User: How does an antibody grip a site that mixes exposed backbone and acidic side chains with hydrophobic helix surfaces? The target is the Toprim domain of recombination protein RecR from Pelodictyon phaeoclathratiforme.

Target: SVICVVESPVDMLAFEKTGHYKGLYHVLHGVISPLDGIGPDDIKVRELLLRFTMPQSPAVREVVLALNPTIEGETTALYLSKLLKPLGIHVTKIARGIP

Starting antibody Fv: VH: QVQLQQSGPRLVRPSQTLSLTCAISGDSITSGNPQISWIRQSPSRGLEWLGRTFVWSVPLNDYAVSVKSRITVNPDTSRNQFTLQLNSVTPEDTALYYCARTTTIKSGGGRRFRYYWGQGTLVTVSS VL: QSALTQPASVSGSPGQSITISCTGTSSDVGAKNRVNWYQQHPDKAPKVLLYEVSKRPSGVSSRFSGSKSGNTASLTISGLQAEDQADYHCSSYTDVNDYVFGGGTKLTVL

Predicted complex (target, then binder):
Amino acid sequence: SVICVVESPVDMLAFEKTGHYKGLYHVLHGVISPLDGIGPDDIKVRELLLRFTMPQSPAVREVVLALNPTIEGETTALYLSKLLKPLGIHVTKIARGIP
Amino acid sequence: QVQLQQSGPRLVRPSQTLSLTCAISGDSITSGNPQISWIRQSPSRGLEWLGRTFVWSVPLNDYAVSVKSRITVNPDTSRNQFTLQLNSVTPEDTALYYCARTTTIKSGGGRRFRYYWGQGTLVTVSS
Amino acid sequence: QSALTQPASVSGSPGQSITISCTGTSSDVGAKNRVNWYQQHPDKAPKVLLYEVSKRPSGVSSRFSGSKSGNTASLTISGLQAEDQADYHCSSYTDVNDYVFGGGTKLTVL
């Protein structure tokens, strides 16, 4: 199965309105923002990891990063890619702006 | 008290790799959403930012365009230090090199920053 | 260039107020409120005086204040003291999160 990662509930709703995604969502409730002193431990990154490392998780692991095209969104996407790929998780990024 | 102690050679030959170490005492390198930076200072260029490292469970590096092809910063959490490597140096890389640390402290619902600098290491690149 | 423009030198007498300017572009000083000021005494590392244009770290005197208008940030030192004689640098993040410094200003206390 596939998990679509978004920054906020509003972004989840916007992505849902595109009409063609039927998988799960994970809402980070923020972005990594070093200039504001916000790191991965200040947002829901650990909770995302738990969805892939718990003993009873589903077999297929794919993540779609649907973060905003901001410097903070790009930093967050890069961090998540480097965190998840060594775990055997297939990570793709999508271009925001489609809706 | 948090202190940054720098070490490394003071003379490097052209075309070689400059390697500097910054050791942190009085706090963990990973505490407080840490940002580690390298800055150099020379009479011809003034202060010049070289890059920064965000020392999270997966470290991220962000390097200045001018040195991006030649620079590597490696954190070592077990030794509570990080190193700078600058490849293929020329006399233009002669400078006083500083490491710096920025951390975040929560204060009354906001965030405040703490800044720490190493003492500086003068590196001369010459034959 | 992305380098920020500061006057090369400024002087003042004890007790006076002086202002040091730091001029950039809409892509750096004008883009964000992320201007810092540093004081550097001879043979010492720079010390942060102000961050985010006007905020003082713990232990920095209220004689140091900062402001920004458009593409120009200003550091004001009131009640000038002999110990204020130093080099002063400004810096700014850019709209692509790069980091640039001004050329520095030598302050002489007469």

Reply: It has to cover nonpolar surface while giving partners to the polar groups it buries. All structures and effects here are computational predictions, judged at the interface, rather than measurements. Each variant is built on and compared with the incumbent, the best design so far. Numbering is sequential along each chain.

User: What does heavy-chain p.Thr104Glu do?

Reply: This CDR-H3 threonine rests against target Gly37. The mutation is predicted to destabilize the complex greatly, and no reliable pose emerges. A longer, negative side chain probably suits neither the tight approach to glycine nor the target's nearby acids.

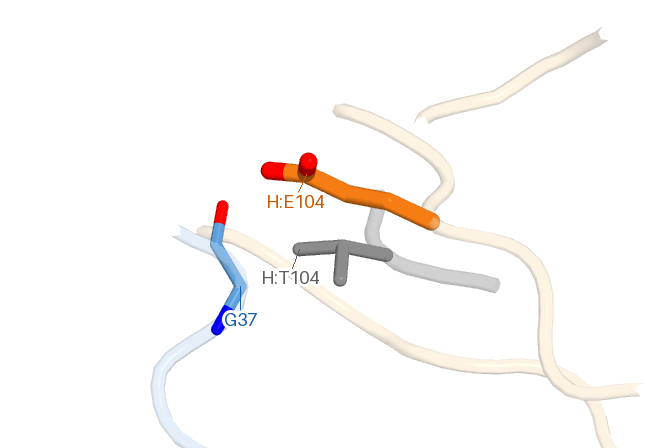
Heavy-chain p.Thr104Glu beside target Gly37, with the old side chain gray, the new one orange and the target blue. The close-ups each come from a single predicted structure, whose polar contacts are dashed; the description keeps to bonds found in a majority of the models.

User: And heavy-chain p.Asn33Asp/light-chain p.Asn97Glu?

Reply: In CDR-H1, Asn33 hydrogen-bonds to target Asp42 and the Gly37 backbone; in CDR-L3, Asn97 touches target Ile71. The calculation disfavors the pair. Both hydrogen bonds disappear and Glu97 finds no steady partner, though light-chain Tyr93 picks up Ile71. Losing the amide donor may matter, but neither mutation is isolated.

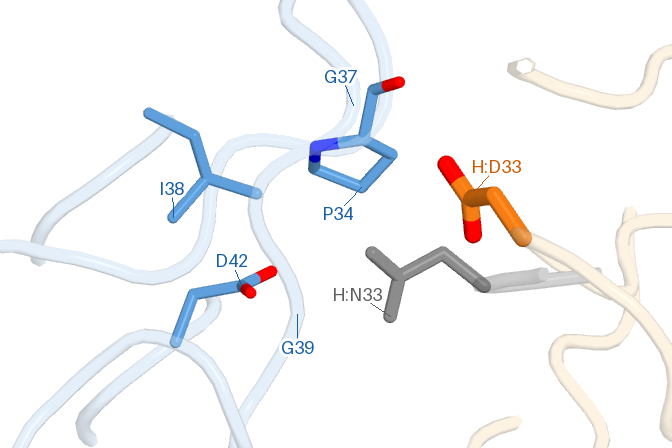
Heavy-chain p.Asn33Asp near target Gly37 and Asp42.

User: What about heavy-chain p.Arg111Asn/p.Phe113Leu?

Reply: Both CDR-H3 residues lie against target Gly37, and Phe113 also covers target Asp36. This variant is predicted to destabilize the complex. Asn111 only grazes target Asp36, and Leu113 target Leu35, suggesting that the smaller side chains cover this loop poorly.

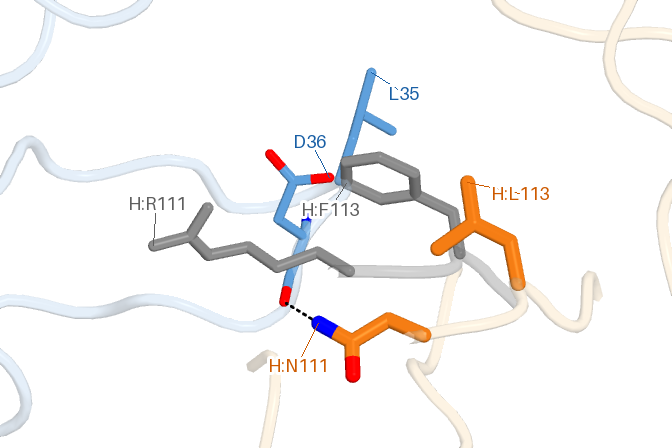
Heavy-chain p.Arg111Asn/p.Phe113Leu near target Leu35 and Asp36, with the old binder overlaid on the new pose.

User: How does heavy-chain p.Val58Gln fare?

Reply: This CDR-H2 valine sits on a target helix, against Tyr79, Lys82 and Leu83. Glutamine is disfavored by the calculation. It keeps those neighbors, and new contacts include a hydrogen bond from the heavy-chain Pro59 backbone to Lys82. However, heavy-chain Asn33 loses target Asp42 and heavy-chain Leu60 leaves Tyr79, so fitting glutamine may shift the interface.

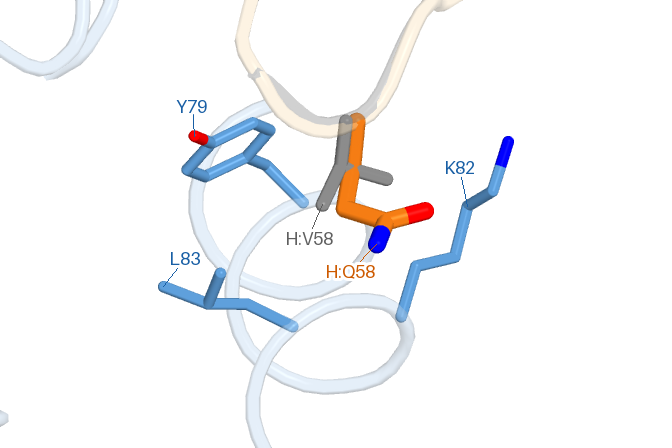
Heavy-chain p.Val58Gln with target Tyr79, Lys82 and Leu83.

User: And heavy-chain p.Arg52Tyr?

Reply: This CDR-H2 arginine just brushes target Leu35. The calculation strongly disfavors tyrosine and cannot place the antibody with confidence. So faint a contact does not explain so large an effect.

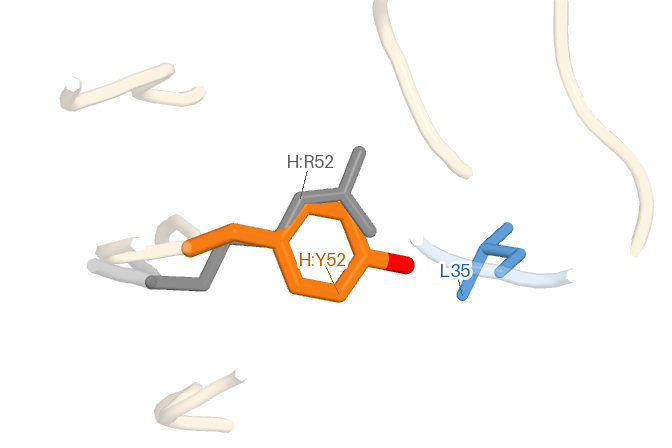
Heavy-chain p.Arg52Tyr beside target Leu35.

User: What happens with heavy-chain p.Ser57Lys?

Reply: Ser57, in CDR-H2, skims target Tyr79. Predicted stability is essentially unchanged, so the incumbent stays. Lysine reaches target Leu83, but restraining a flexible side chain may cost as much as that contact returns.

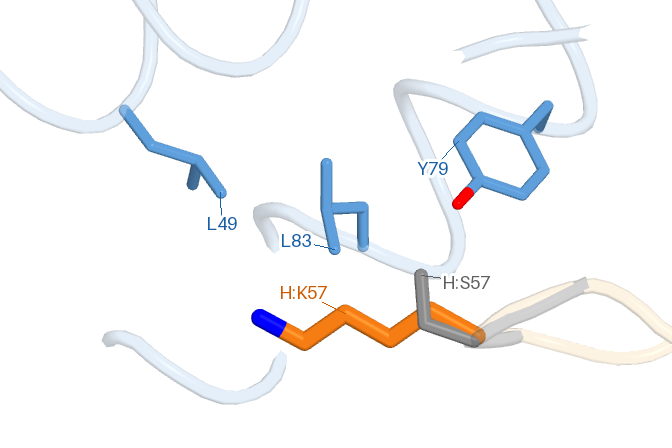
Heavy-chain p.Ser57Lys with target Leu49, Tyr79 and Leu83.

User: What about heavy-chain p.Val58Tyr/p.Leu60Phe?

Reply: Together, these CDR-H2 residues cover target Leu78, Tyr79, Lys82 and Leu83. The pair is predicted to destabilize the complex severely, leaving its geometry uncertain. Two aromatic rings may be too bulky against this helix.

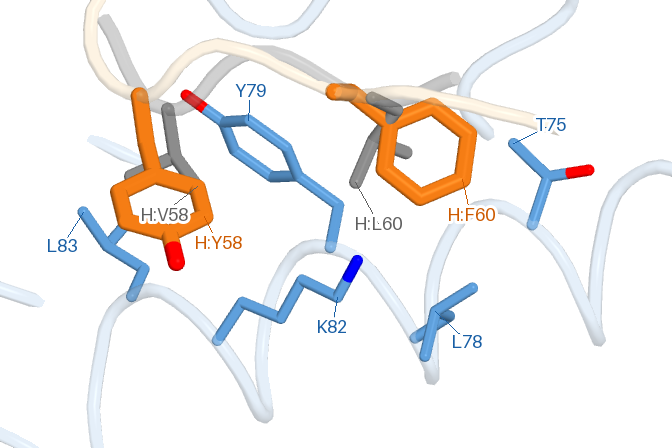
Heavy-chain p.Val58Tyr/p.Leu60Phe near target Leu78, Tyr79, Lys82 and Leu83.

User: And heavy-chain p.Arg52Ile/light-chain p.Asn97Met?

Reply: The arginine lightly touches target Leu35, and the asparagine meets target Ile71. This combination is heavily disfavored by the calculation, with no dependable pose. Both replacements of Arg52 accompany large losses, hinting at a structural role, although methionine could contribute here.

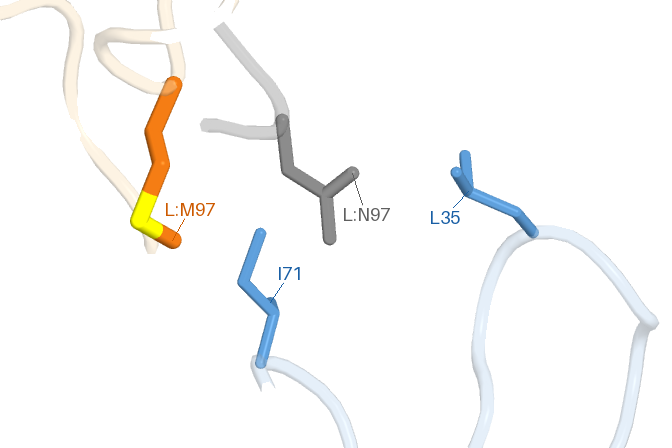
Light-chain p.Asn97Met near target Leu35 and Ile71, overlaid on the incumbent's pose.

User: What does heavy-chain p.Arg111Tyr do?

Reply: Arg111 lies over target Gly37. Tyrosine is predicted to destabilize the complex sharply, and its contacts cannot be assigned. A rigid, neutral ring is plausibly a poor substitute for a flexible cation near target Asp36 and Asp42.

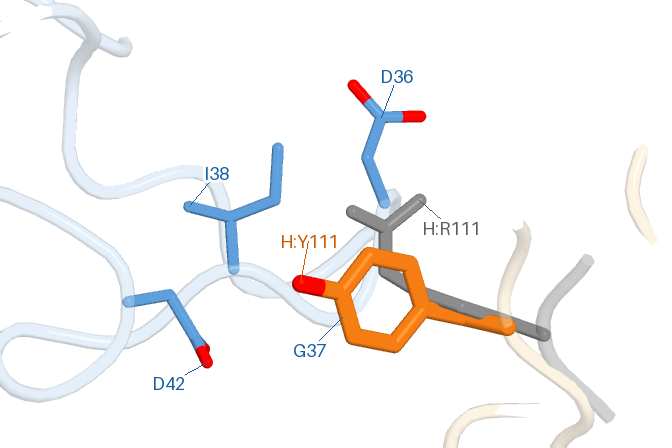
Heavy-chain p.Arg111Tyr with target Asp36, Gly37 and Asp42.

User: How about heavy-chain p.Phe54Leu/p.Arg111Leu?

Reply: Phe54, in CDR-H2, presses on target Pro34, and Arg111 on target Gly37. The calculation strongly disfavors this variant and settles on no trustworthy arrangement. Losing the ring against proline, the positive charge, or both could be responsible.

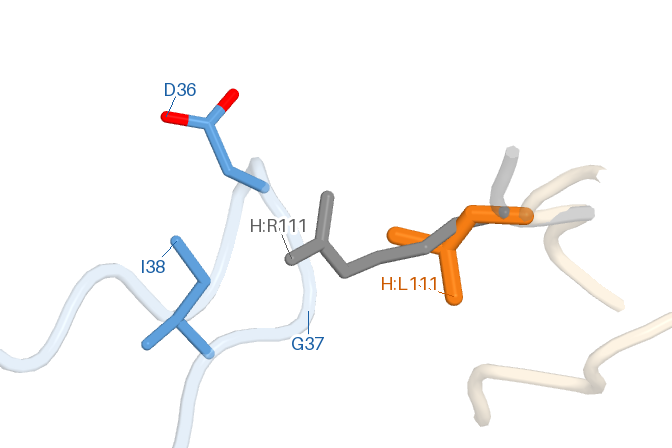
Heavy-chain p.Arg111Leu near target Asp36, Gly37 and Ile38.

User: And heavy-chain p.Val58Trp/p.Arg111Lys?

Reply: The valine contacts target Tyr79, Lys82 and Leu83, and the arginine target Gly37. The pair is disfavored by the calculation, and its pose is unresolved. Tryptophan may crowd the helix, or lysine's charge may not replace arginine's shape.

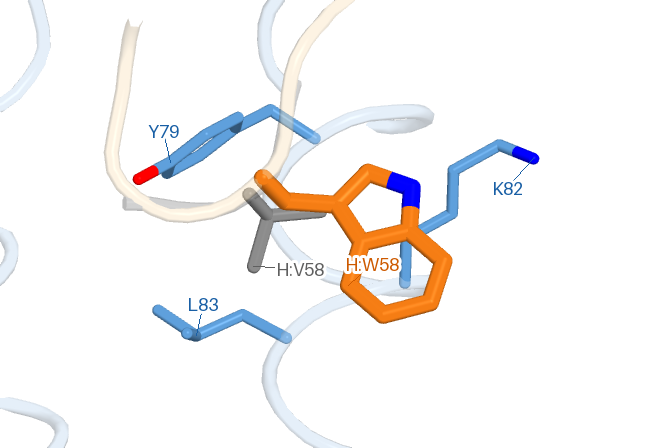
Heavy-chain p.Val58Trp beside target Tyr79, Lys82 and Leu83.

User: What happens with heavy-chain p.Trp56Tyr?

Reply: This CDR-H2 tryptophan nestles among target Ile32, Gly39, Pro40 and Tyr79. Tyrosine is predicted to stabilize the complex, and this variant becomes the incumbent. It touches the same residues, so contacts alone do not explain the gain; the smaller ring may fit more comfortably.

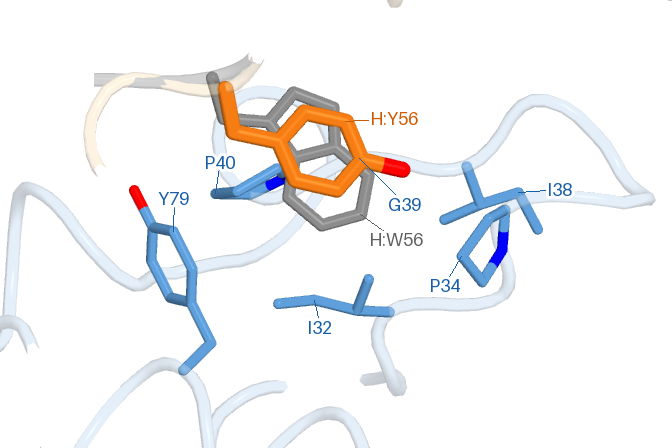
Heavy-chain p.Trp56Tyr among target Ile32, Gly39, Pro40 and Tyr79.

User: What about heavy-chain p.Leu60Pro/p.Lys106Glu?

Reply: In the new incumbent, Leu60 meets target Leu78 and Tyr79, while Lys106 in CDR-H3 forms a salt bridge with target Asp42. The mutations are predicted to destabilize the complex greatly, with no credible placement. Proline may distort CDR-H2, and glutamate would be expected to repel Asp42.

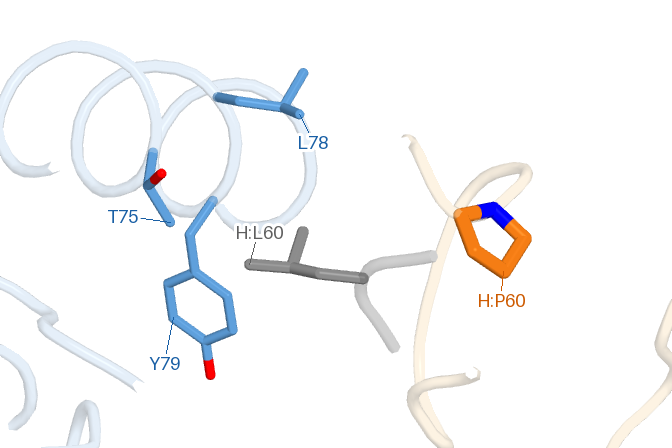
Heavy-chain p.Leu60Pro near target Thr75, Leu78 and Tyr79, overlaid on the incumbent's pose.

User: And heavy-chain p.Asn33Leu/p.Phe54Tyr?

Reply: The asparagine hydrogen-bonds to target Gly37 and Asp42, and the phenylalanine covers target Pro34. The calculation disfavors the change. Tyrosine keeps Pro34, but leucine touches Gly37 without hydrogen bonding. Heavy-chain Lys106 takes over Gly37 from heavy-chain Arg111, which also loses a salt bridge to Asp42. The lost polar pairing is a likely cost.

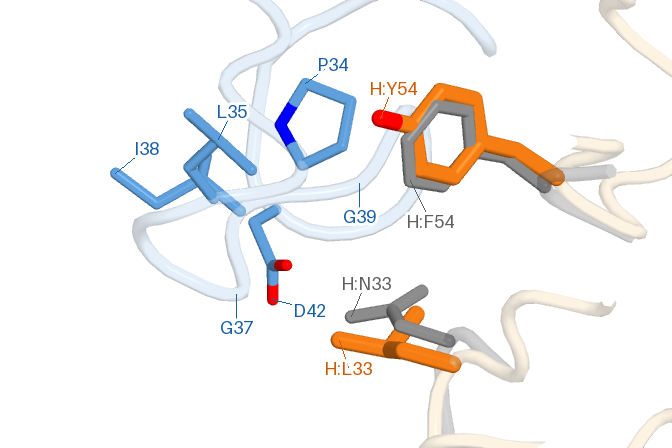
Heavy-chain p.Asn33Leu/p.Phe54Tyr with target Pro34, Gly37 and Asp42.

User: How does heavy-chain p.Arg114Glu fare?

Reply: This CDR-H3 arginine has no consistent target contact. Glutamate is favored by the calculation and joins Tyr56 in the incumbent. It has no steady contact either, but heavy-chain Arg111 trades target Gly37 and Asp42 for a hydrogen bond to the Asp36 backbone. Heavy-chain Arg52 settles against target Leu35, and heavy-chain Tyr56 against target Pro34. The effect is probably indirect, perhaps through loop shape.

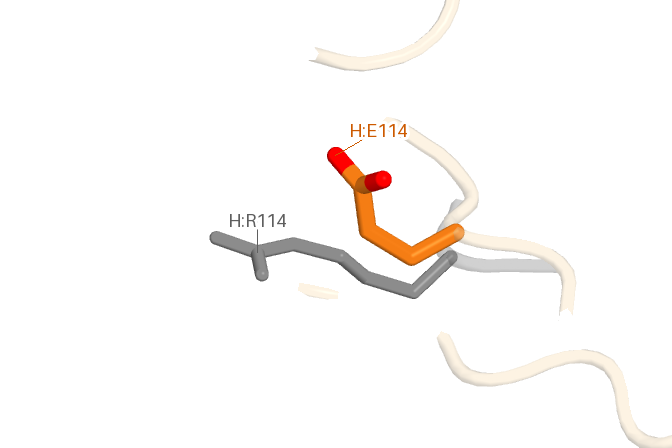
Heavy-chain p.Arg114Glu, with no target residue near enough to draw.

User: And light-chain p.Ala31Tyr/p.Asn97Val?

Reply: Ala31, in CDR-L1, lacks a steady partner, while Asn97 now lies against target Leu35. The pair is predicted to stabilize the complex and is carried forward. Tyr31 grazes target Ile71 and Val97 keeps Leu35, although heavy-chain Arg52 loses its packing there. Valine may suit leucine better than an amide does, but the credit cannot be divided.

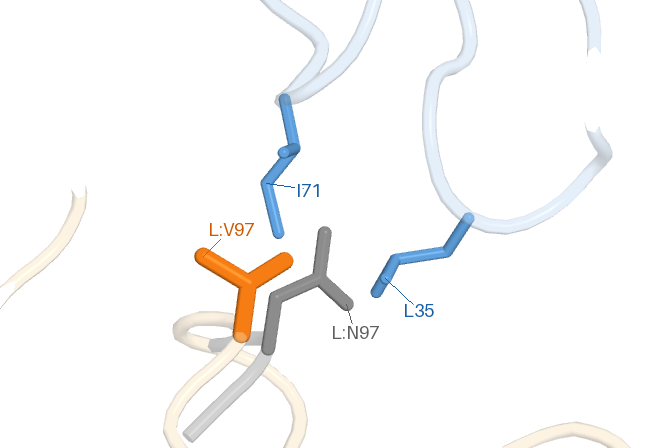
Light-chain p.Asn97Val beside target Leu35 and Ile71.

User: Which design is best overall?

Reply: The one combining heavy-chain p.Trp56Tyr/p.Arg114Glu with light-chain p.Ala31Tyr/p.Asn97Val. The calculation strongly favors it over the start and models its interface confidently.

Its sequence: VH: QVQLQQSGPRLVRPSQTLSLTCAISGDSITSGNPQISWIRQSPSRGLEWLGRTFVYSVPLNDYAVSVKSRITVNPDTSRNQFTLQLNSVTPEDTALYYCARTTTIKSGGGRRFEYYWGQGTLVTVSS VL: QSALTQPASVSGSPGQSITISCTGTSSDVGYKNRVNWYQQHPDKAPKVLLYEVSKRPSGVSSRFSGSKSGNTASLTISGLQAEDQADYHCSSYTDVVDYVFGGGTKLTVL

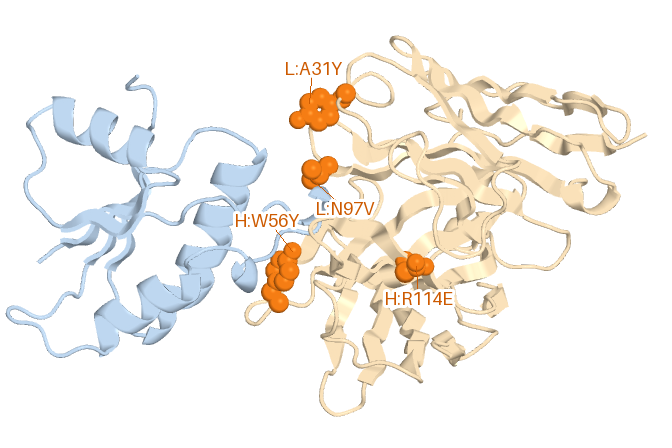
The whole final complex, with the target pale blue, the binder pale orange and side chains that differ from the start as orange spheres.

User: What does this target want from a binder?

Reply: Around target Asp36, Gly37 and Asp42, the predictions favor hydrogen-bond donors and cations: heavy-chain Asn33, Lys106 and Arg111, with compact Thr104 and aromatic Phe113 alongside. Light-chain Arg34 and Lys32 add modelled salt bridges to target Asp36 and Glu72, though neither is varied.

Over target Pro34, Pro40 and the Tyr79 helix, they favor fitted hydrophobic cover: heavy-chain Phe54, tyrosine over tryptophan at 56, and aliphatic Val58 and Leu60. Light-chain Tyr93 and Val97 cover target Leu35, with the valine favored only in combination with light-chain Tyr31.

They also favor arginine at heavy-chain 52 and glutamate at 114, despite little direct contact. They disfavor adding acids that face the target's aspartates, and variants that replace heavy-chain Asn33 or Arg111, or put extra bulk or proline at heavy-chain 58 and 60.